Interviewer: The target is a ferrous iron transporter FeoA-like domain-containing protein from Alphaproteobacteria.

Target sequence: MAIKYLSDLKKGEEATILGFDPQSCQDIDFARDLEDRLLEIGFEEGLNVKILHEGPISRDPIAIRIGQMTVALRRMEAAAVRINNGKS

Starting minibinder: PPYDLSEEEMERIGDEVAKMVGYSEKEIEGTRKLIKKNKDKARKFLNQYLSNPGLSKREIKQMFEALLLGLQ

Predicted structure:
């Protein structure tokens, strides 16, 4: 099954960022603020991402390598990020 | 200035931060455990939080989640 969103990746999996998909968020103001936050920390189309670690609170937050940086996101935030992991 | 936080104060303030940044009541049990496990790092974080009232919610969230993951 194809993985469509960053939140779907498991520890150790990699993917390429395709873009933001605010359709996964019902609150448009939340989605816009989230997009701004993700752009500020370096998410952009075409970057490689990897799930490094999962946190201990219901496997949240997750530690993600983006390019050369490591950042923390919650899965609900990662659900707004479309990815391509080469699977269909 | 550094605050001399007791373990009880660290737990209470840590709960406040967790709620502010969007962790549920159910999830706060986990944040308490991590604070107890990582007291020195948690104390540093909480002192930064208390000493810098101008920190944004985004900044506080990023710092708090880095603490939860053991990042510094």
């Amino acid at each position: 099954m194809a993985i469509k969103y960053l939140s779907d990746l498991k520890k150790g999996e990699e993917a390429t960022i395709l873009g933001f998909d605010p359709q996964s968020c019902q609150d448009i103001d939340f989605a816009r603020d989230l997009e701004d936050r993700l752009l500020e920390i370096g998410f952009e189309e075409g970057l490689n991402v990897k799930i490094l670690h999962e946190g201990p609170i219901s496997r949240d937050p997750i530690a993600i390598r983006i390019g050369q940086m490591t950042v923390a996101l919650r899965r609900m935030e990662a659900a707004a990020v479309r990815i391509n992991n080469g699977k269909s | 200035p550094p605050y001399d936080l007791s373990e009880e104060e660290m737990e209470r303030i840590g709960d406040e931060v967790a709620k502010m940044v969007g962790y549920s009541e159910k999830e706060i049990e986990g944040t308490r455990k991590l604070i107890k496990k990582n007291k020195d790092k948690a104390r540093k974080f909480l002192n930064q939080y208390l000493s810098n009232p101008g920190l944004s919610k985004r900044e506080i969230k990023q710092m708090f989640e880095a603490l939860l993951l053991g990042l510094q």

Designer: All the structures and binding outcomes here are computed predictions, not measurements.

Interviewer: The first round pairs R58F with K61Q in the binder's fourth helix. What happens?

Designer: R58 forms a salt bridge with target E40 and lies against target R37. K61 pairs with target E77, and both sit near R37's like charge. The predicted effect is neutral, so the starting design remains the reference, our best so far. F58 contacts target R37 and I41, Q61 hydrogen-bonds to E77, and binder Q62 gains a hydrogen bond to the target's A72 backbone. Reduced repulsion may offset the lost salt bridges.

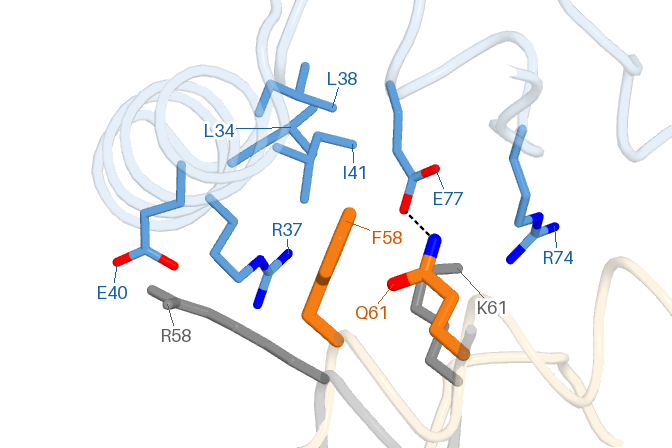
R58F and K61Q near target R37, E40, I41 and E77, with old side chains gray, new ones orange and target residues blue. In every panel, a dashed line is a polar contact in that particular model; the discussion ignores those that don't recur across predictions.

Interviewer: What about Y23F, in a binder loop?

Designer: Y23 rests against target I57 and R74. The predicted effect is negative, and the binder has no reliable placement. Only a hydroxyl is removed, so that group may matter, though the contacts don't show how.

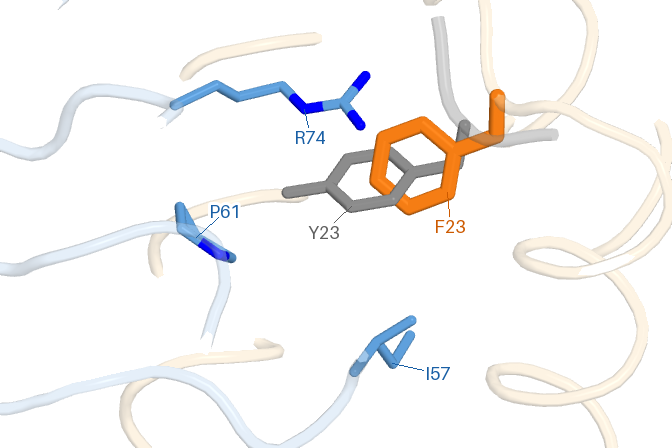
Y23F beside target I57, P61 and R74.

Interviewer: How does K61Y fare?

Designer: It replaces the lysine paired with target E77, and the predicted effect is negative. No dependable complex emerges. A bulky ring may be a poor substitute for a flexible, charged chain here.

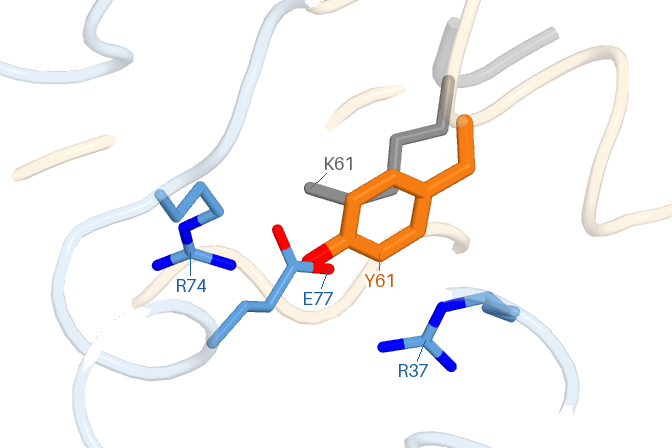
K61Y with target R37, R74 and E77.

Interviewer: And Y23T with Q62W?

Designer: Y23 contacts target I57 and R74, while Q62, in helix 4, grazes target V71 and A72. Together they have a negative predicted effect, leaving the binding geometry uncertain. Losing the tyrosine ring or crowding the target's strand could each be responsible.

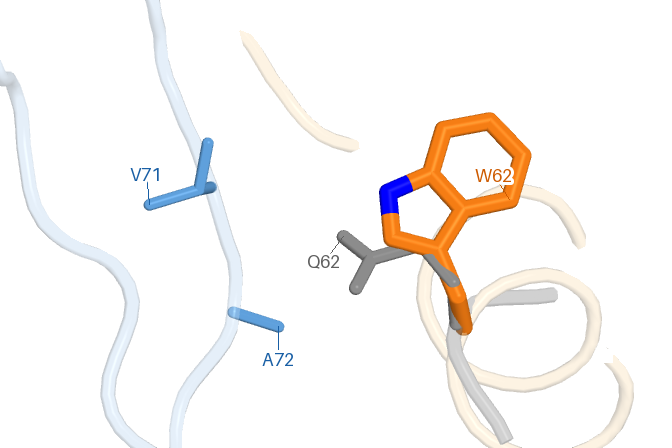
Q62W overlaid on the reference's pose, near target V71 and A72.

Interviewer: What comes of E27I plus L69M?

Designer: E27, in helix 2, touches target I57 and forms a salt bridge with target R74, close to the target's acidic D60. L69, in helix 4, nestles among target P61, I62, A63 and A72. The predicted effect is negative, with no trustworthy new contacts. The cause could be the missing charge pair, methionine's different shape, or both.

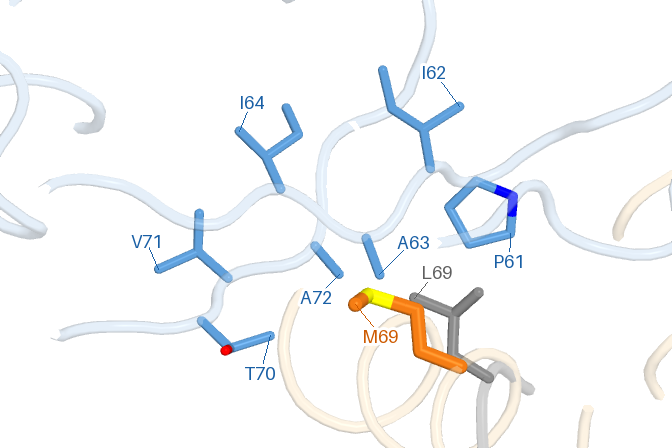
L69M overlaid on the reference's pose, among target P61, I62, A63 and A72.

Interviewer: Suppose the pair is E27Q and L68F?

Designer: E27 has that bridge to target R74, and L68, in helix 4, leans on target I57 and P61. Here too the predicted effect is negative and the placement unresolved. Glutamine lacks the charge and phenylalanine may be too large, but their effects can't be separated.

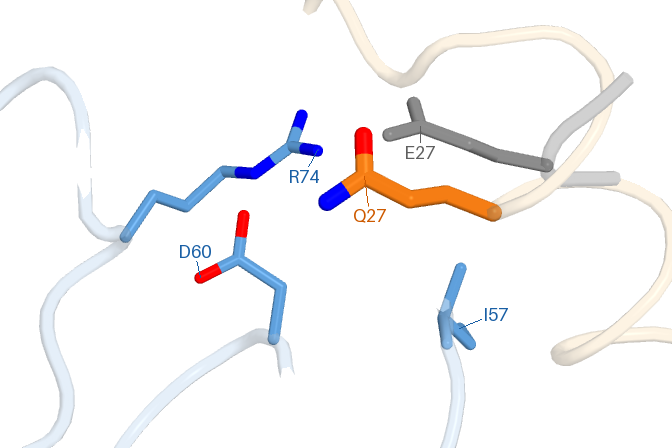
E27Q overlaid on the reference's pose, with target I57, D60 and R74.

Interviewer: What does A66M do?

Designer: A66, in helix 4, makes no consistent contact with the target. The predicted effect is strongly positive, and this variant becomes the reference. M66 reaches target A72. The longer nonpolar chain probably covers strand surface that alanine leaves open, and as the only mutation it earns the credit.

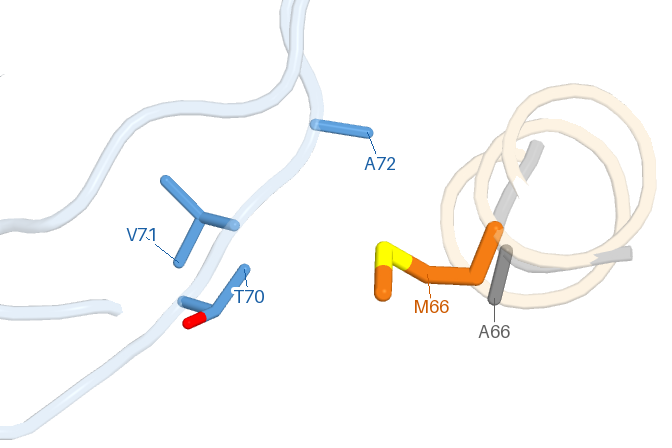
A66M beside target T70, V71 and A72.

Interviewer: With M66 in place, how about E27Y and L34R?

Designer: Both are in helix 2, where E27 contacts target I57 and R74, and binder L34 lies against target P56 and I57. The predicted effect is strongly negative, without a reliable pose. The pair removes a salt bridge and puts a charge by a nonpolar stretch of loop, either of which could hurt.

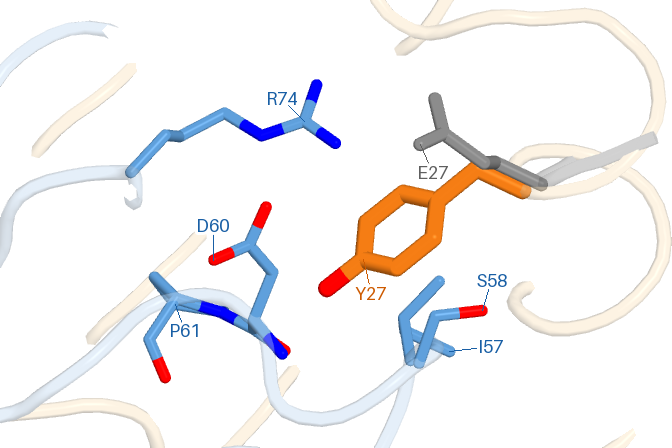
E27Y overlaid on the reference's pose, near target I57, D60 and R74.

Interviewer: And G30Y together with Q62I?

Designer: Binder G30, in helix 2, just brushes target I57, and Q62 skims target T70, V71 and A72. This round has a large negative predicted effect, and the complex is poorly defined. Tyrosine may not fit where glycine sits, or position 62 may need its polar amide.

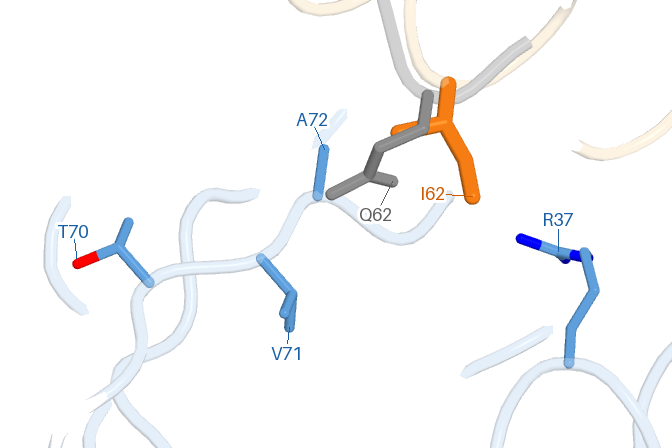
Q62I overlaid on the reference's pose, beside target T70, V71 and A72.

Interviewer: What about the charge reversal E65R?

Designer: E65, in helix 4, lies against target P61 and R74, near the like charge of target E77. The predicted effect is strongly negative, with no clear binding arrangement. Arginine might seem a good partner for E77, but it would also bring positive charge next to R74, which may matter more.

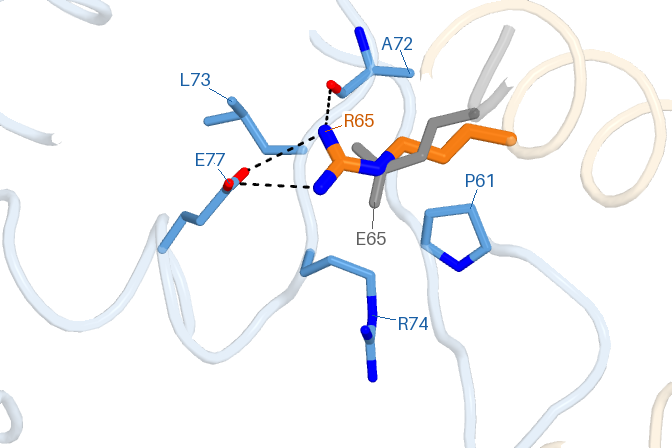
E65R among target P61, R74 and E77.

Interviewer: How do Y23Q and L69A fare together?

Designer: In this reference Y23 touches target R74, and L69 covers target P61, I62, A63 and A72. Their predicted effect is strongly negative, and the binder can't be placed with confidence. Alanine probably leaves that nonpolar patch uncovered, although changing Y23 may also contribute.

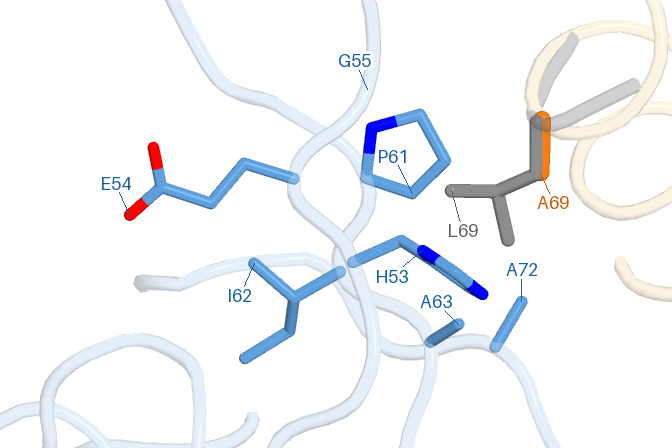
L69A overlaid on the reference's pose, with target P61, I62, A63 and A72.

Interviewer: What happens with V21L and R58F?

Designer: V21, in helix 1, has no persistent target contact. R58 lies along target R37 and forms salt bridges with target D33 and E40. The predicted effect is positive, so both mutations join the reference.

The L21 backbone hydrogen-bonds to target R74, and F58 settles against R37, L38 and I41 on the target's helix. Binder Q62 gains packing and a hydrogen bond at target A72, M66 reaches target T70, and K61 is no longer close to R37, while L69 loses A72. Covering nonpolar helix surface plausibly helps, but R58F is also part of the neutral first round, so it can't take sole credit.

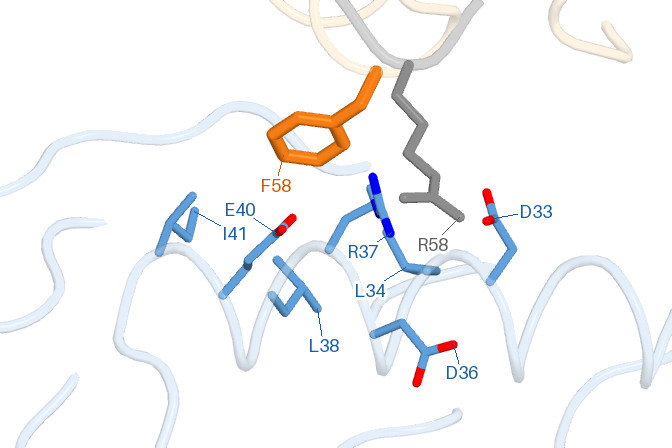
R58F beside target D33, R37, L38, E40 and I41.

Interviewer: And G22W with L34V?

Designer: G22, in a binder loop, grazes target R74, while binder L34 rests on target P56 and I57. The pair has a positive predicted effect and is carried into the reference. Yet W22 only brushes target F30 and R74, and V34 hardly reaches P56. These contacts don't explain the gain.

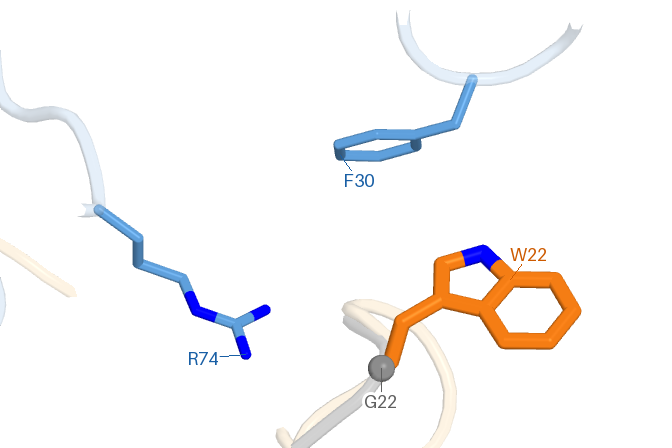
G22W near target F30 and R74.

Interviewer: What follows from L21A and L68K?

Designer: L21 has its backbone hydrogen bond to target R74, and L68 sits against target I57 and P61. The predicted effect is strongly negative. A21 keeps the bond, but K68 retains only P61. Binder E27 and T31 also lose I57, and F58 loses target L38, though L69 regains target A72. A charge at 68 probably disrupts the packing around I57, although L21A may share the blame.

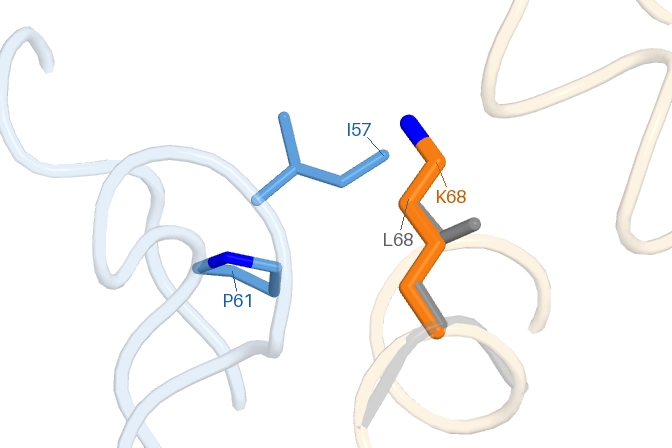
L68K beside target I57 and P61.

Interviewer: What about K61R?

Designer: K61 now touches target L73 and pairs with target E77. The predicted effect comes out negative. Arginine keeps the salt bridge and reaches target F30, but it approaches target R74's positive charge, and binder F58 loses target L38 and I41. Repulsion and disturbed packing may explain why conserving the charge isn't enough.

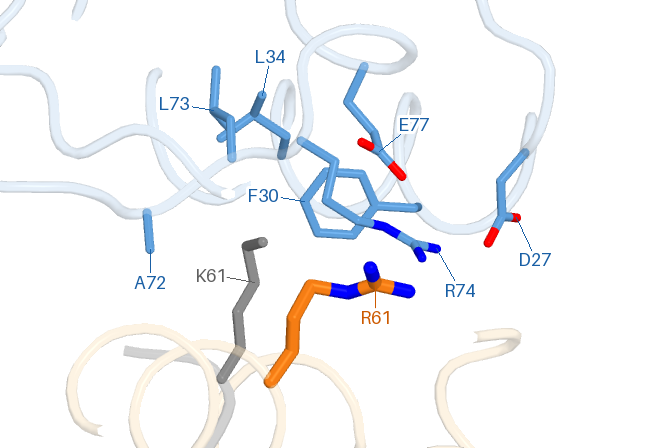
K61R among target F30, L73, R74 and E77.

Interviewer: And L68E by itself?

Designer: It replaces the leucine lying on target I57 and P61. The predicted effect is large and negative, with no credible pose. Along with the lysine and phenylalanine variants, this suggests a preference for a nonpolar side chain of about leucine's size.

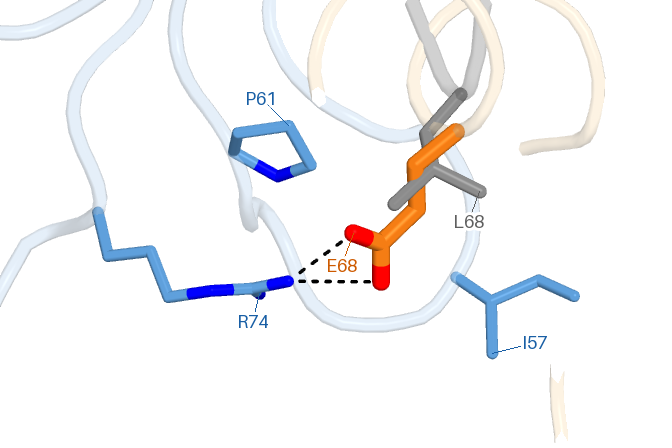
L68E with target I57, P61 and R74.

Interviewer: How does L21Q with Q62L turn out?

Designer: L21 bonds through its backbone to target R74. Q62 touches target A72 and hydrogen-bonds to its backbone. The predicted effect is strongly negative, and the new contacts are uncertain. A leucine side chain can't make Q62's hydrogen bond, which is a plausible cause, but L21Q could matter too.

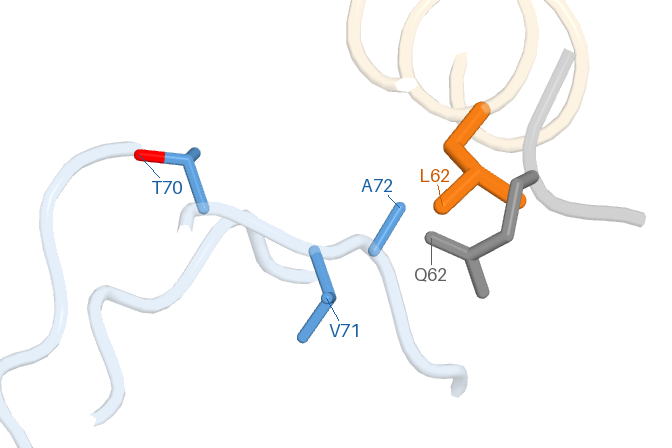
Q62L beside target T70, V71 and A72.

Interviewer: What if W22G is combined with K61Q?

Designer: W22 lightly touches target F30 and R74, and K61 contacts target L73 and E77. The predicted effect is essentially neutral, so the reference keeps W22 and K61. The G22 backbone hydrogen-bonds to R74, and Q61 bonds to target R37 and E77. Binder E65 trades packing against R74 for a salt bridge, while F58 and Q62 lose some packing. The new polar contacts may balance the losses.

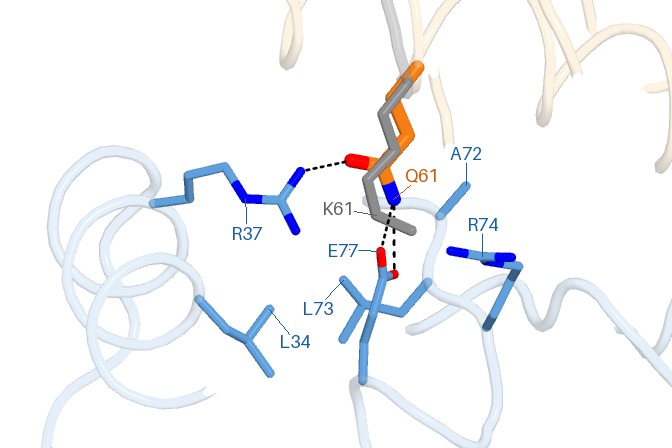
K61Q near target R37, L73, R74 and E77.

Interviewer: And E27F with M66V?

Designer: E27 touches target I57 and pairs with target R74, while M66 spans target T70, V71 and A72. For this pair the predicted effect is negative. F27 lies against target I57, D60 and R74 without a salt bridge, and V66 makes no lasting contact. Binder V34 takes over from T31 at I57, and K61 exchanges target L73 for a hydrogen bond to the A72 backbone. Valine seems too short, like alanine, though the lost charge pair may also count.

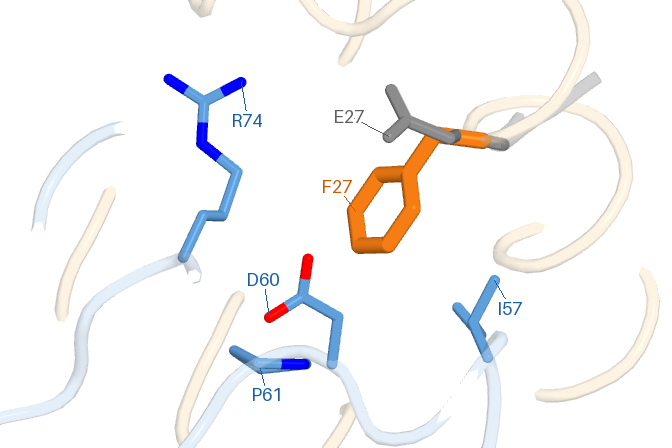
E27F among target I57, D60, P61 and R74.

Interviewer: Which design is best overall?

Designer: The one carrying V21L, G22W, L34V, R58F and A66M. Against the start, their combined predicted effect is strongly positive, and the interface is modelled with confidence.

Its sequence: PPYDLSEEEMERIGDEVAKMLWYSEKEIEGTRKVIKKNKDKARKFLNQYLSNPGLSKFEIKQMFEMLLLGLQ

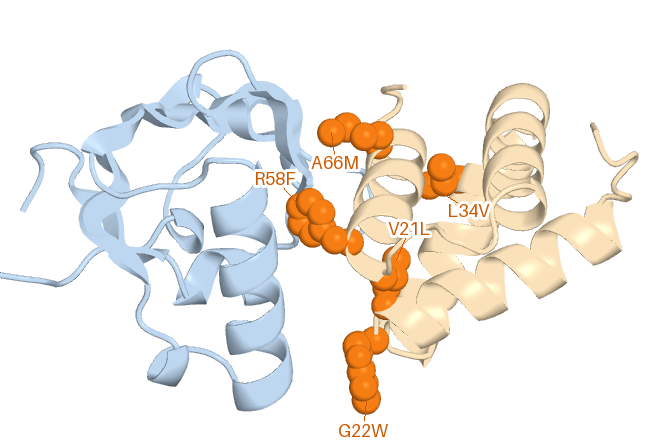
The whole final complex, with the target pale blue, the binder pale orange and side chains that differ from the start as orange spheres.

Interviewer: So what does this target want from a binder?

Designer: The predictions favor an interface carried mainly by nonpolar side chains on binder helix 4. The clearest evidence is for a long chain such as methionine at 66, reaching the target strand from T70 to A72, and for leucine at 68, against target I57 and P61. Leucine at 69 covers target P61, I62 and A63, and phenylalanine at 58 meets target L34, R37, L38 and I41, though support for those choices comes only from paired mutations.

Around that packing, they favor specific polar groups on the binder: glutamine at 62 for the target's A72 backbone, lysine at 61 for target E77, with glutamine apparently tolerated, and glutamates at 27 and 65 beside target R74. Binder Y23 and the backbone at 21 also engage R74, while T31 helps cover target I57. Binder W22 and V34 are favored as a pair, for no clear structural reason.

The predictions argue against a charge at binder position 68, arginine at 65, arginine or tyrosine at 61, and even removing the hydroxyl from Y23. With less certainty, they also disfavor short side chains at 66 or 69 and replacing E27 or Q62.